Editing a minibinder against the ATP synthase epsilon chain

The target was the epsilon chain of ATP synthase from Fusobacterium, a small subunit of the enzyme's central stalk. Its site consisted of a largely nonpolar strand surface, the surrounding loops and part of a helix.

Target sequence: MANFRLEIITPIGKKFSEEIEFVKVRTTEGDMGILSNHAPFVAALQPEEISIRVTKGKEIKYYISNGFIEISNNNVTIIVDEALLPEEIDIEIAKKEVQLAQEKLKKTNEDKQIMLVQKTLQDALMKVKIAEKLL

Starting binder sequence: SDLSDEEIKAAREMIDALLNVLDILVDRNPNIKVELVPDPDDPDREIIILISEGDDPVLKDKLKVLAMFLNKYYEYQDDKNRERLKRIVEKANQ

A model of the two together, with the target as the first chain:
């Protein structure tokens, strides 16, 4: 099966940069599976656990936050605030992030601030969900 | 407290990747306008505003999320990022 390069970029570094066979992502426009030579594409991402098939029989899972995906020139770039292996998620920290985001929503009156806090809350809730499955 | 040189470089690479996204959206959507306005709470900072003049709710949502990310990481941009942003602003507003 043909390969393409996947990079996962965060503000603190590249969390992943390898040749892979397949990745499925959840965008705000729907779910999509990505193989080599995919047409150029840009979309916003929802927080989720993605599965990366590096090669037959070898899969790597990552939590990713809200962000963007950009596909061009047989390269796929995932641009997110945070990317973690599921075992790297500290569930107690994620639960505190949920609580803090909920408290901020009670204080926030502006539409732009509400959207930012809601996306932060969505990210934190997904981390709790992923971490709870490992218990 | 302060980011390491490697972390600052990573933030600048992320900003460049976000600018790739903006550049693609501007190229494909002539109704997008980009404004840089002074931040009333920080005189050393500008706020990036992304506007869709059309009636496309999917695009408007993408622009809101993109603006959120660009503004969140504004302080880490270097001269290369800033020049690229200016070129995109000029292209969008033509």
């Amino acid at each position: 099966m043909a390969n393409f390069r996947l990079e996962i970029i965060t503000p603190i570094g590249k969390k992943f940069s390898e040749e892979i066979e397949f990745v499925k992502v959840r965008t705000t426009e729907g779910d999509m599976g990505i193989l080599s030579n995919h047409a150029p594409f840009v979309a916003a991402l929802q927080p989720e656990e993605i599965s990366i098939r590096v090669t037959k029989g070898k899969e790597i899972k990552y939590y990713i936050s809200n962000g963007f995906i950009e596909i061009s020139n047989n390269n796929v770039t995932i641009i997110v605030d945070e990317a973690l292996l599921p075992e790297e998620i500290d569930i107690e920290i994620a639960k505190k992030e949920v609580q803090l985001a909920q408290e901020k929503l009670k204080k926030t009156n502006e539409d732009k601030q509400i959207m930012l806090v809601q996306k932060t809350l969505q990210d934190a809730l997904m981390k709790v969900k992923i971490a709870e499955k490992l218990l | 407290s302060d980011l390491s040189d490697e972390e600052i470089k990573a933030a600048r690479e992320m900003i460049d990747a976000l600018l790739n996204v903006l550049d693609i959206l501007v190229d494909r959507n002539p109704n997008i306008k980009v404004e840089l306005v002074p931040d009333p709470d920080d005189p050393d900072r500008e706020i990036i505003i992304l506007i869709s003049e059309g009636d496309d709710p999917v695009l408007k949502d993408k622009l809101k999320v993109l603006a959120m990310f660009l503004n969140k990481y504004y302080e880490y941009q270097d001269d290369k990022n800033r020049e690229r942003l200016k070129r995109i602003v000029e292209k969008a507003n033509q």

The 94-residue binder met this site with two helices. Each mutant was made from the best design so far, the running best, and compared with it. All structures and effects on binding came from computational prediction, and none was measured.

The first mutant carried A10L, in helix 1, where the binder's alanine had rested against target I12. The variant was predicted to lose much of its affinity. The leucine reached target G13 as well as I12, but this loop probably left too little room for a larger side chain.

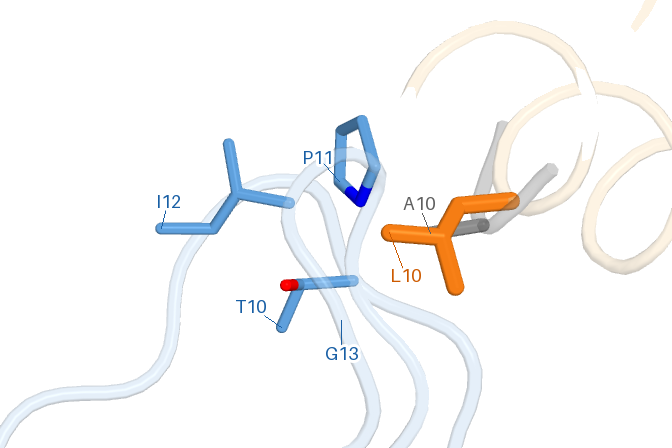
A10L beside target T10, P11, I12 and G13, with the old side chain gray, the new one orange and target residues blue. Throughout, dashed lines are the polar contacts of just the one model drawn; the text goes by what most predictions agree on, which may be fewer bonds.

V21K changed a helix 1 valine that lay against target V42 and F68. This variant was expected to bind far less avidly than the running best. The model could not place it on the target with confidence, plausibly because burying a charged lysine among nonpolar residues costs it water without supplying a partner.

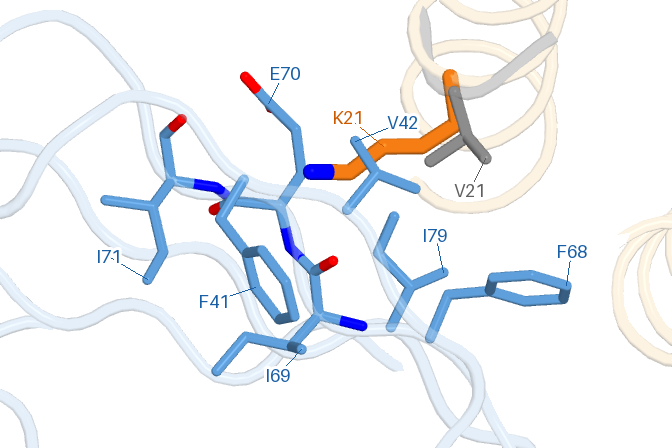
V21K laid onto the earlier design's pose, near target V42, F68, E70 and I79.

A17L replaced a helix 1 alanine that touched target I79. Set against the running best, its predicted binding was far inferior. The leucine added contacts with target I9 and T77, yet its bulk may have kept the helix from lying close to the strands. Touching more residues need not mean fitting better.

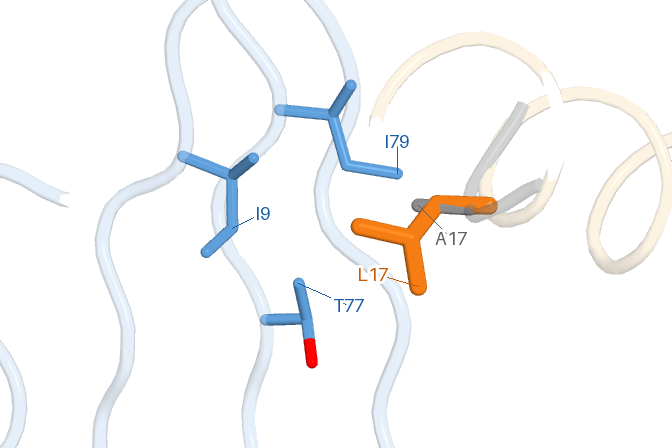
A17L with target I9, T77 and I79.

The next mutant combined V58A, V65E and L66F in helix 2. Binder V58 had touched target E29, V65 had touched F68 and K119, and L66 had touched F68. The variant was predicted to bind worse. A58 had no stable contact, E65 formed a salt bridge with target K119, and F66 stayed on target F68, while binder V21 lost hold of that ring. The loss could not be assigned to any single edit.

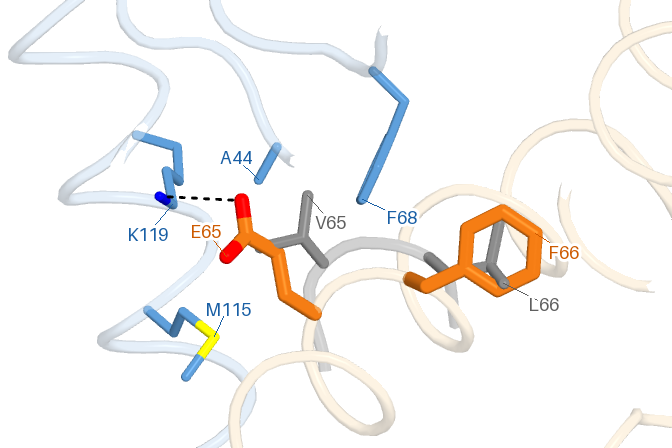
V65E and L66F with target A44, F68, M115 and K119.

L66F was then tried alone, again replacing the leucine against target F68. Following this edit, the binder was predicted to bind much more weakly. The new ring still met F68, but binder V21 and V65 no longer did, and V58 left target E29, suggesting that the added bulk displaced neighboring contacts. Since the preceding mutant had suffered less, V58A, V65E or both may have offset some of the damage.

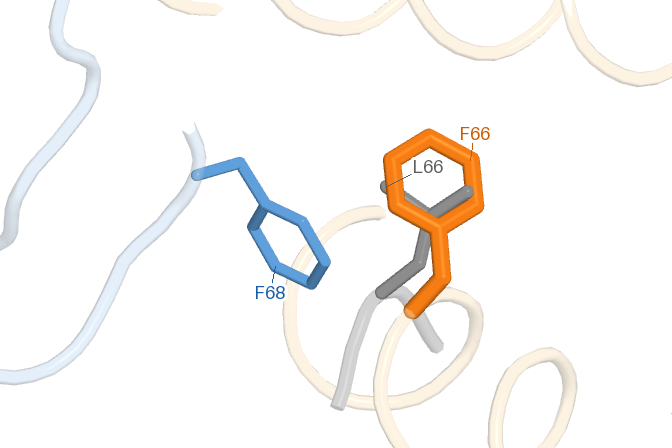
L66F with target F68.

A10E, N20F and L25E came together in helix 1. Binder A10 had touched target I12, N20 had grazed E70, and L25 had rested on V42. Owing to these edits, the modelled complex weakened greatly. No reliable binding arrangement emerged. Placing glutamates against nonpolar partners was a plausible cause, though the effects of the three edits could not be separated.

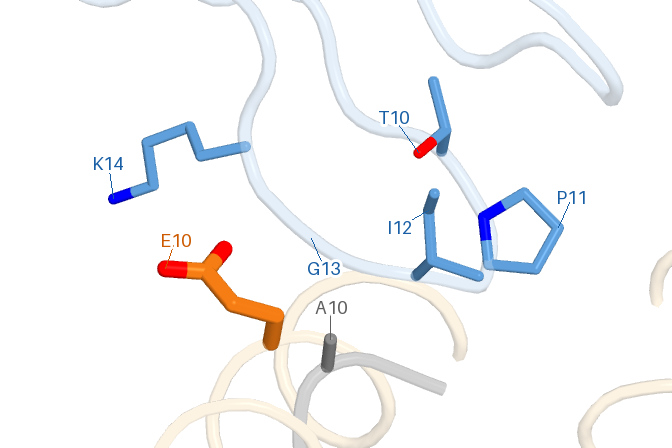
A10E near the target segment from T10 to K14.

L66T put a smaller, polar residue in place of the binder leucine on target F68. The variant was expected to lose a great deal of affinity. Threonine kept that contact, and binder R28 settled on target P40, so the contacts did not explain the drop. Threonine's smaller nonpolar surface and poorer fit to helices may have mattered.

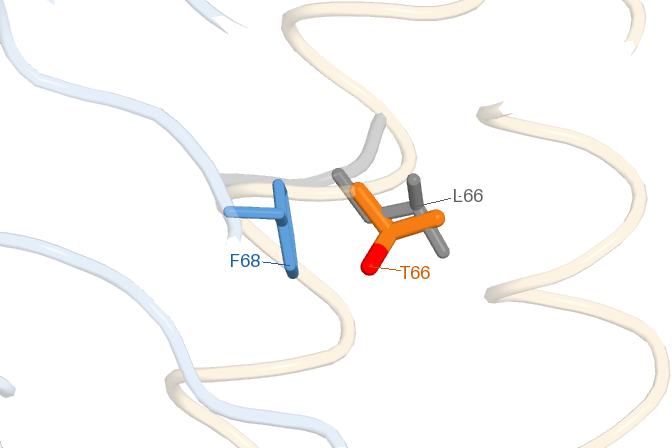
L66T with target F68.

L66Y exchanged the same leucine, on target F68, for tyrosine. This variant was predicted to bind less avidly than the running best, though the loss was milder than with phenylalanine or threonine. Y66 stayed on target F68 and binder F69 gained target F68 and I79, but binder V58 lost target E29. With larger and smaller replacements both falling short, leucine's particular shape seemed to suit the position.

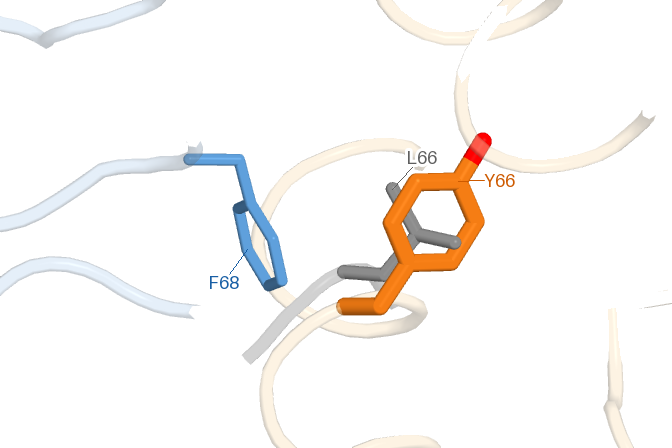
L66Y with target F68.

Another mutant joined A10P and R28E in helix 1 with M68I in helix 2. Binder A10 had touched target I12, R28 had brushed P40 and F41, and M68 had lain on L116. Its computed binding proved far inferior to that of the running best. P10 met target I12 and G13, E28 had no lasting partner, and I68 met target M115 and L116. Proline lacks the backbone hydrogen that helical bonding needs, making it a suspect, but it was not tested alone.

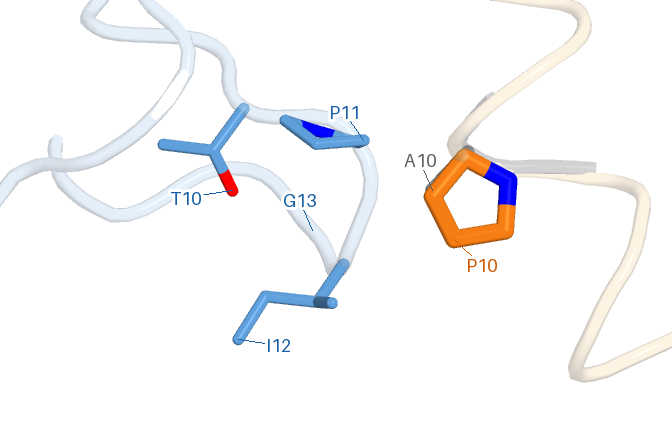
A10P with target T10, P11, I12 and G13.

E7D, E13V and K62H were made together. In helix 1, E7 had grazed target P11 and I12, and E13 had grazed K14. In helix 2, K62 had formed a salt bridge with target E29 and a hydrogen bond to the V42 backbone. The variant was expected to bind far worse. D7 only brushed target P11 and V13 met I9, while H62 lay against A43, A44 and F68 and bonded to the A44 backbone. A short, mostly neutral histidine is a poor substitute for lysine's reach and charge, so the lost salt bridge may have contributed.

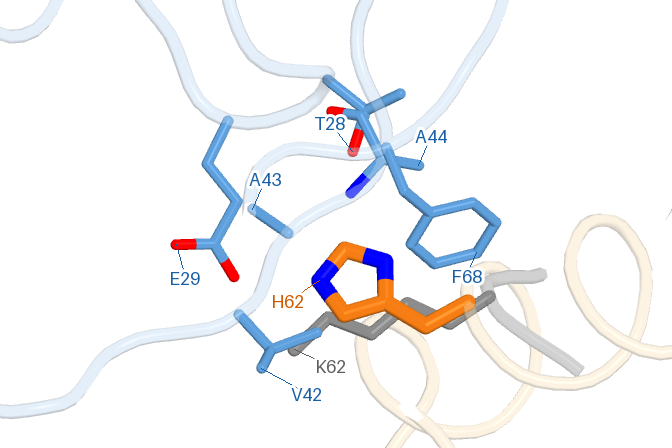
K62H with target E29, V42, A43, A44 and F68.

The next mutant carried R28Y, V58F and F69L. Binder R28 had been loosely near target P40 and F41, V58 had touched E29, and F69, in helix 2, had covered G67, V80 and D81. Following these edits, predicted binding was weaker. Y28 found no steady partner, F58 stayed on target E29, and L69 touched only target F68. Leucine may have left bare the patch that the flat ring had covered, although the other edits could have shared the blame.

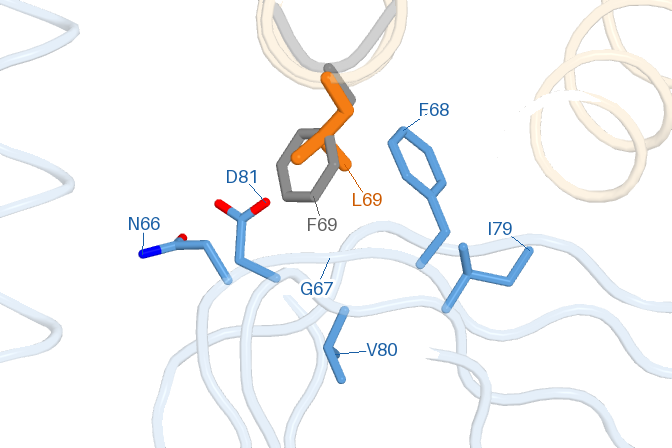
F69L with target N66, G67, F68, I79, V80 and D81.

A11I enlarged a helix 1 alanine that had made only glancing contact with target P11. Owing to this edit, the modelled complex strengthened, and the mutant became the running best. Isoleucine sat against the proline ring, probably filling nonpolar space that alanine could hardly reach. Unlike its neighbor at position 10, this binder position appeared to have room to spare.

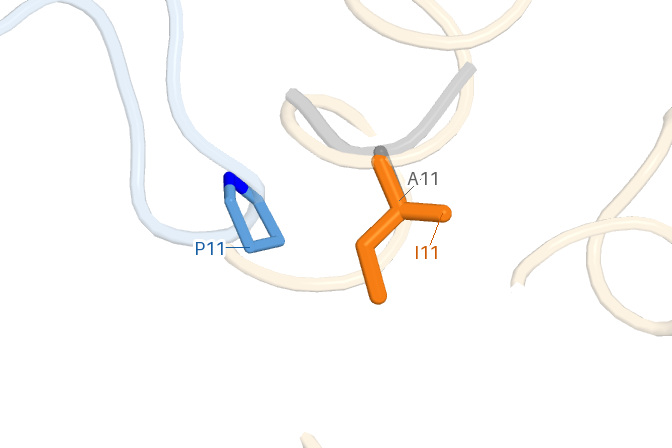
A11I with target P11.

L18M, V58I and M68W were added to that design. Binder L18, in helix 1, had touched target I79, V58 had touched E29, and M68 had touched L116. The variant was predicted to lose affinity heavily. Each new residue kept its partner, and binder M14 lost target V80. These small contact changes did not account for so large a drop.

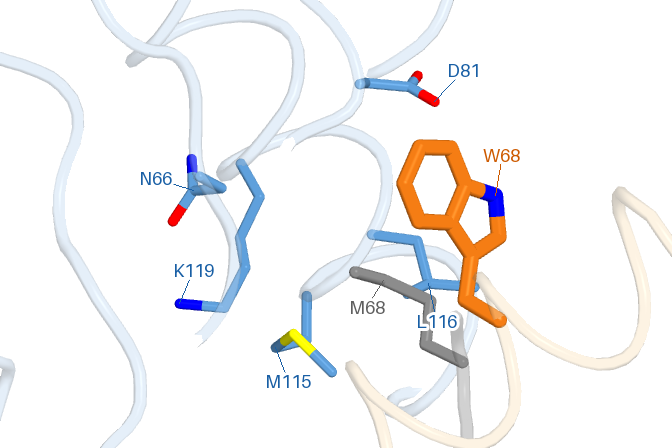
M68W with target N66, D81, M115, L116 and K119.

L18E replaced the binder leucine on target I79 with glutamate. The variant was expected to bind far less avidly than the running best. Its position on the target became uncertain. As with V21K, the probable reason was a charge forced against the nonpolar strand surface.

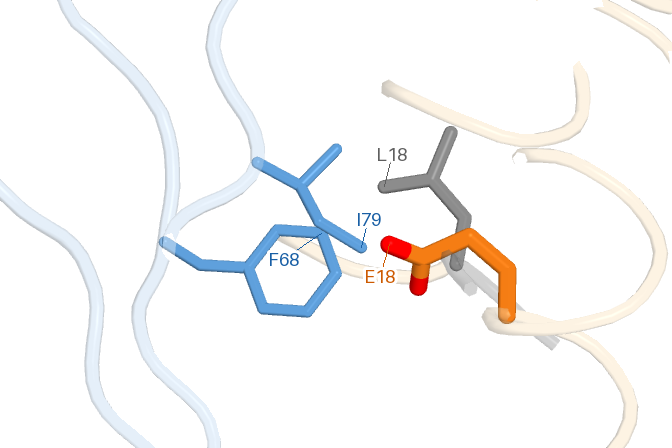
L18E near target F68 and I79.

F69Y added a hydroxyl to the binder ring that, in the running best, covered target N66, G67, V80 and D81. Set against that design, its predicted binding was about the same, and the edit was not kept. Tyrosine hydrogen-bonded to the target N66 backbone and touched G67, F68 and D81, while binder R28 bonded to the target P40 backbone. The new bonds may merely have replaced bonds to water.

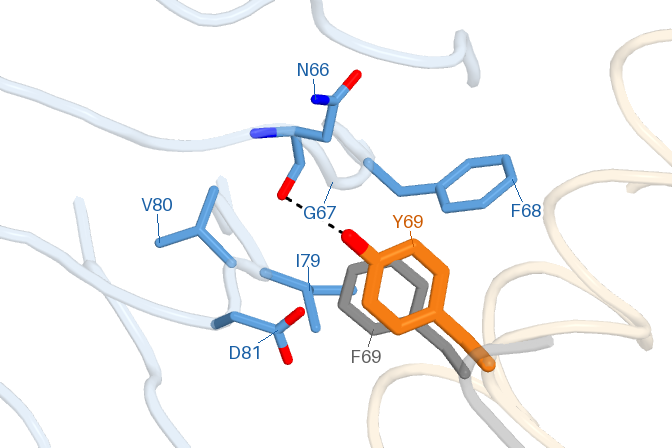
F69Y with target N66, G67, F68, I79, V80 and D81.

E13V, M14F and V65L formed another mutant. Binder E13 had grazed target K14, M14 in helix 1 had lain among I9, T10, P11, I79 and V80, and V65 had touched F68. The variant was predicted to bind better, and all three edits entered the running best. V13 only brushed target I9, F14 kept methionine's partners, L65 reached target G67 as well as F68, and binder F69 gained target F68. A stiffer ring at 14 and a longer side chain at 65 may have filled the interface more snugly, but no edit could be credited alone.

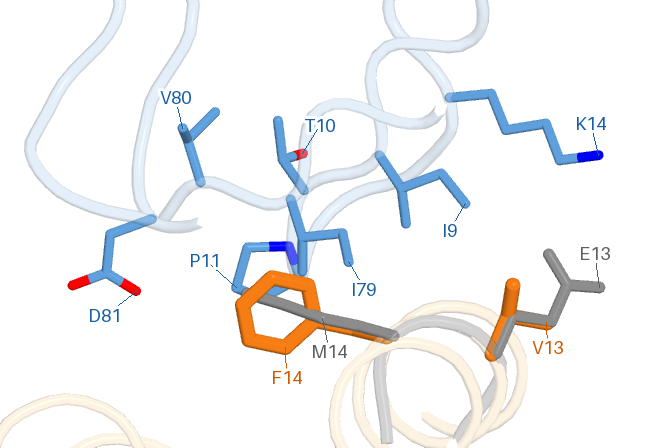
M14F and E13V with target I9, T10, P11, K14, I79, V80 and D81.

L65I swapped the new binder leucine, on target G67 and F68, for its isomer. Following this edit, the binder was predicted to bind about as strongly as before, so leucine stayed. Isoleucine kept target F68 and traded G67 for K119, suggesting that the position tolerated either shape.

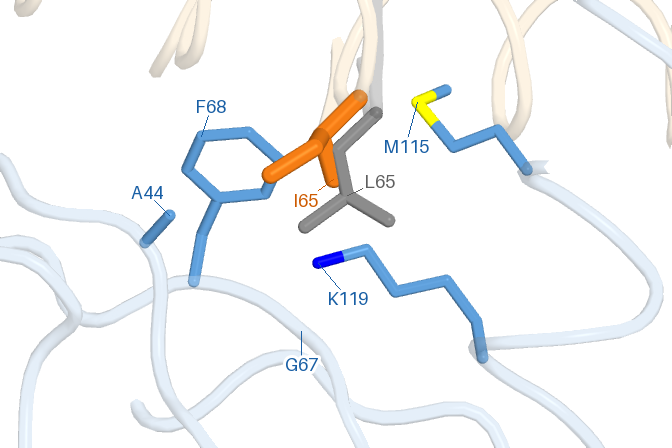
L65I with target A44, G67, F68, M115 and K119.

The best design overall carried A11I, E13V, M14F and V65L. It was predicted to bind far better than the starting design, with a confidently modelled interface.

Final binder sequence: SDLSDEEIKAIRVFIDALLNVLDILVDRNPNIKVELVPDPDDPDREIIILISEGDDPVLKDKLKLLAMFLNKYYEYQDDKNRERLKRIVEKANQ

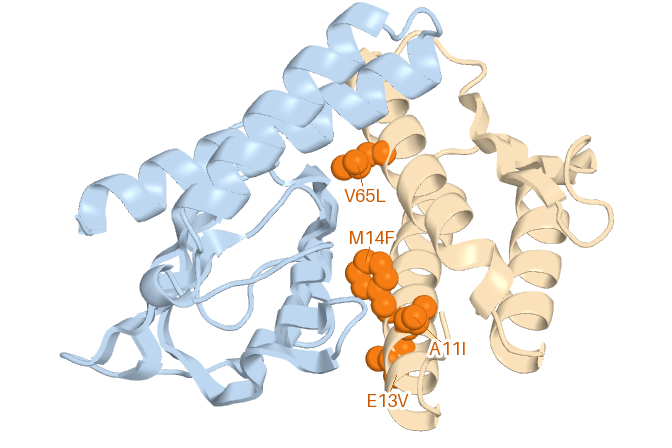
The final complex, with the target pale blue, the binder pale orange and side chains that differ from the start as orange spheres.

For this target, the predictions favored a close-fitting nonpolar core. In helix 1, that meant small alanines at 10 and 17, isoleucine at 11 against target P11, and uncharged, nonpolar L18 and V21 on target I79 and F68. Binder F14, favored as part of a combination, lay between target P11 and the strands, while I24 and L25 covered target V42. In helix 2, the predictions favored leucine at 66, accepted leucine or isoleucine at 65 and phenylalanine or tyrosine at 69, and left M68 on target L116.

Around this core, the best design retained salt bridges from binder K62 to target E29 and from binder K72 to target D81, plus a hydrogen bond from binder Y73 to D81, though none was tested in isolation. The predictions argued against charge at binder positions 18 and 21, extra bulk at 10 and 17, and aromatic or small polar residues at 66. They favored adding nonpolar volume only where there seemed to be space for it.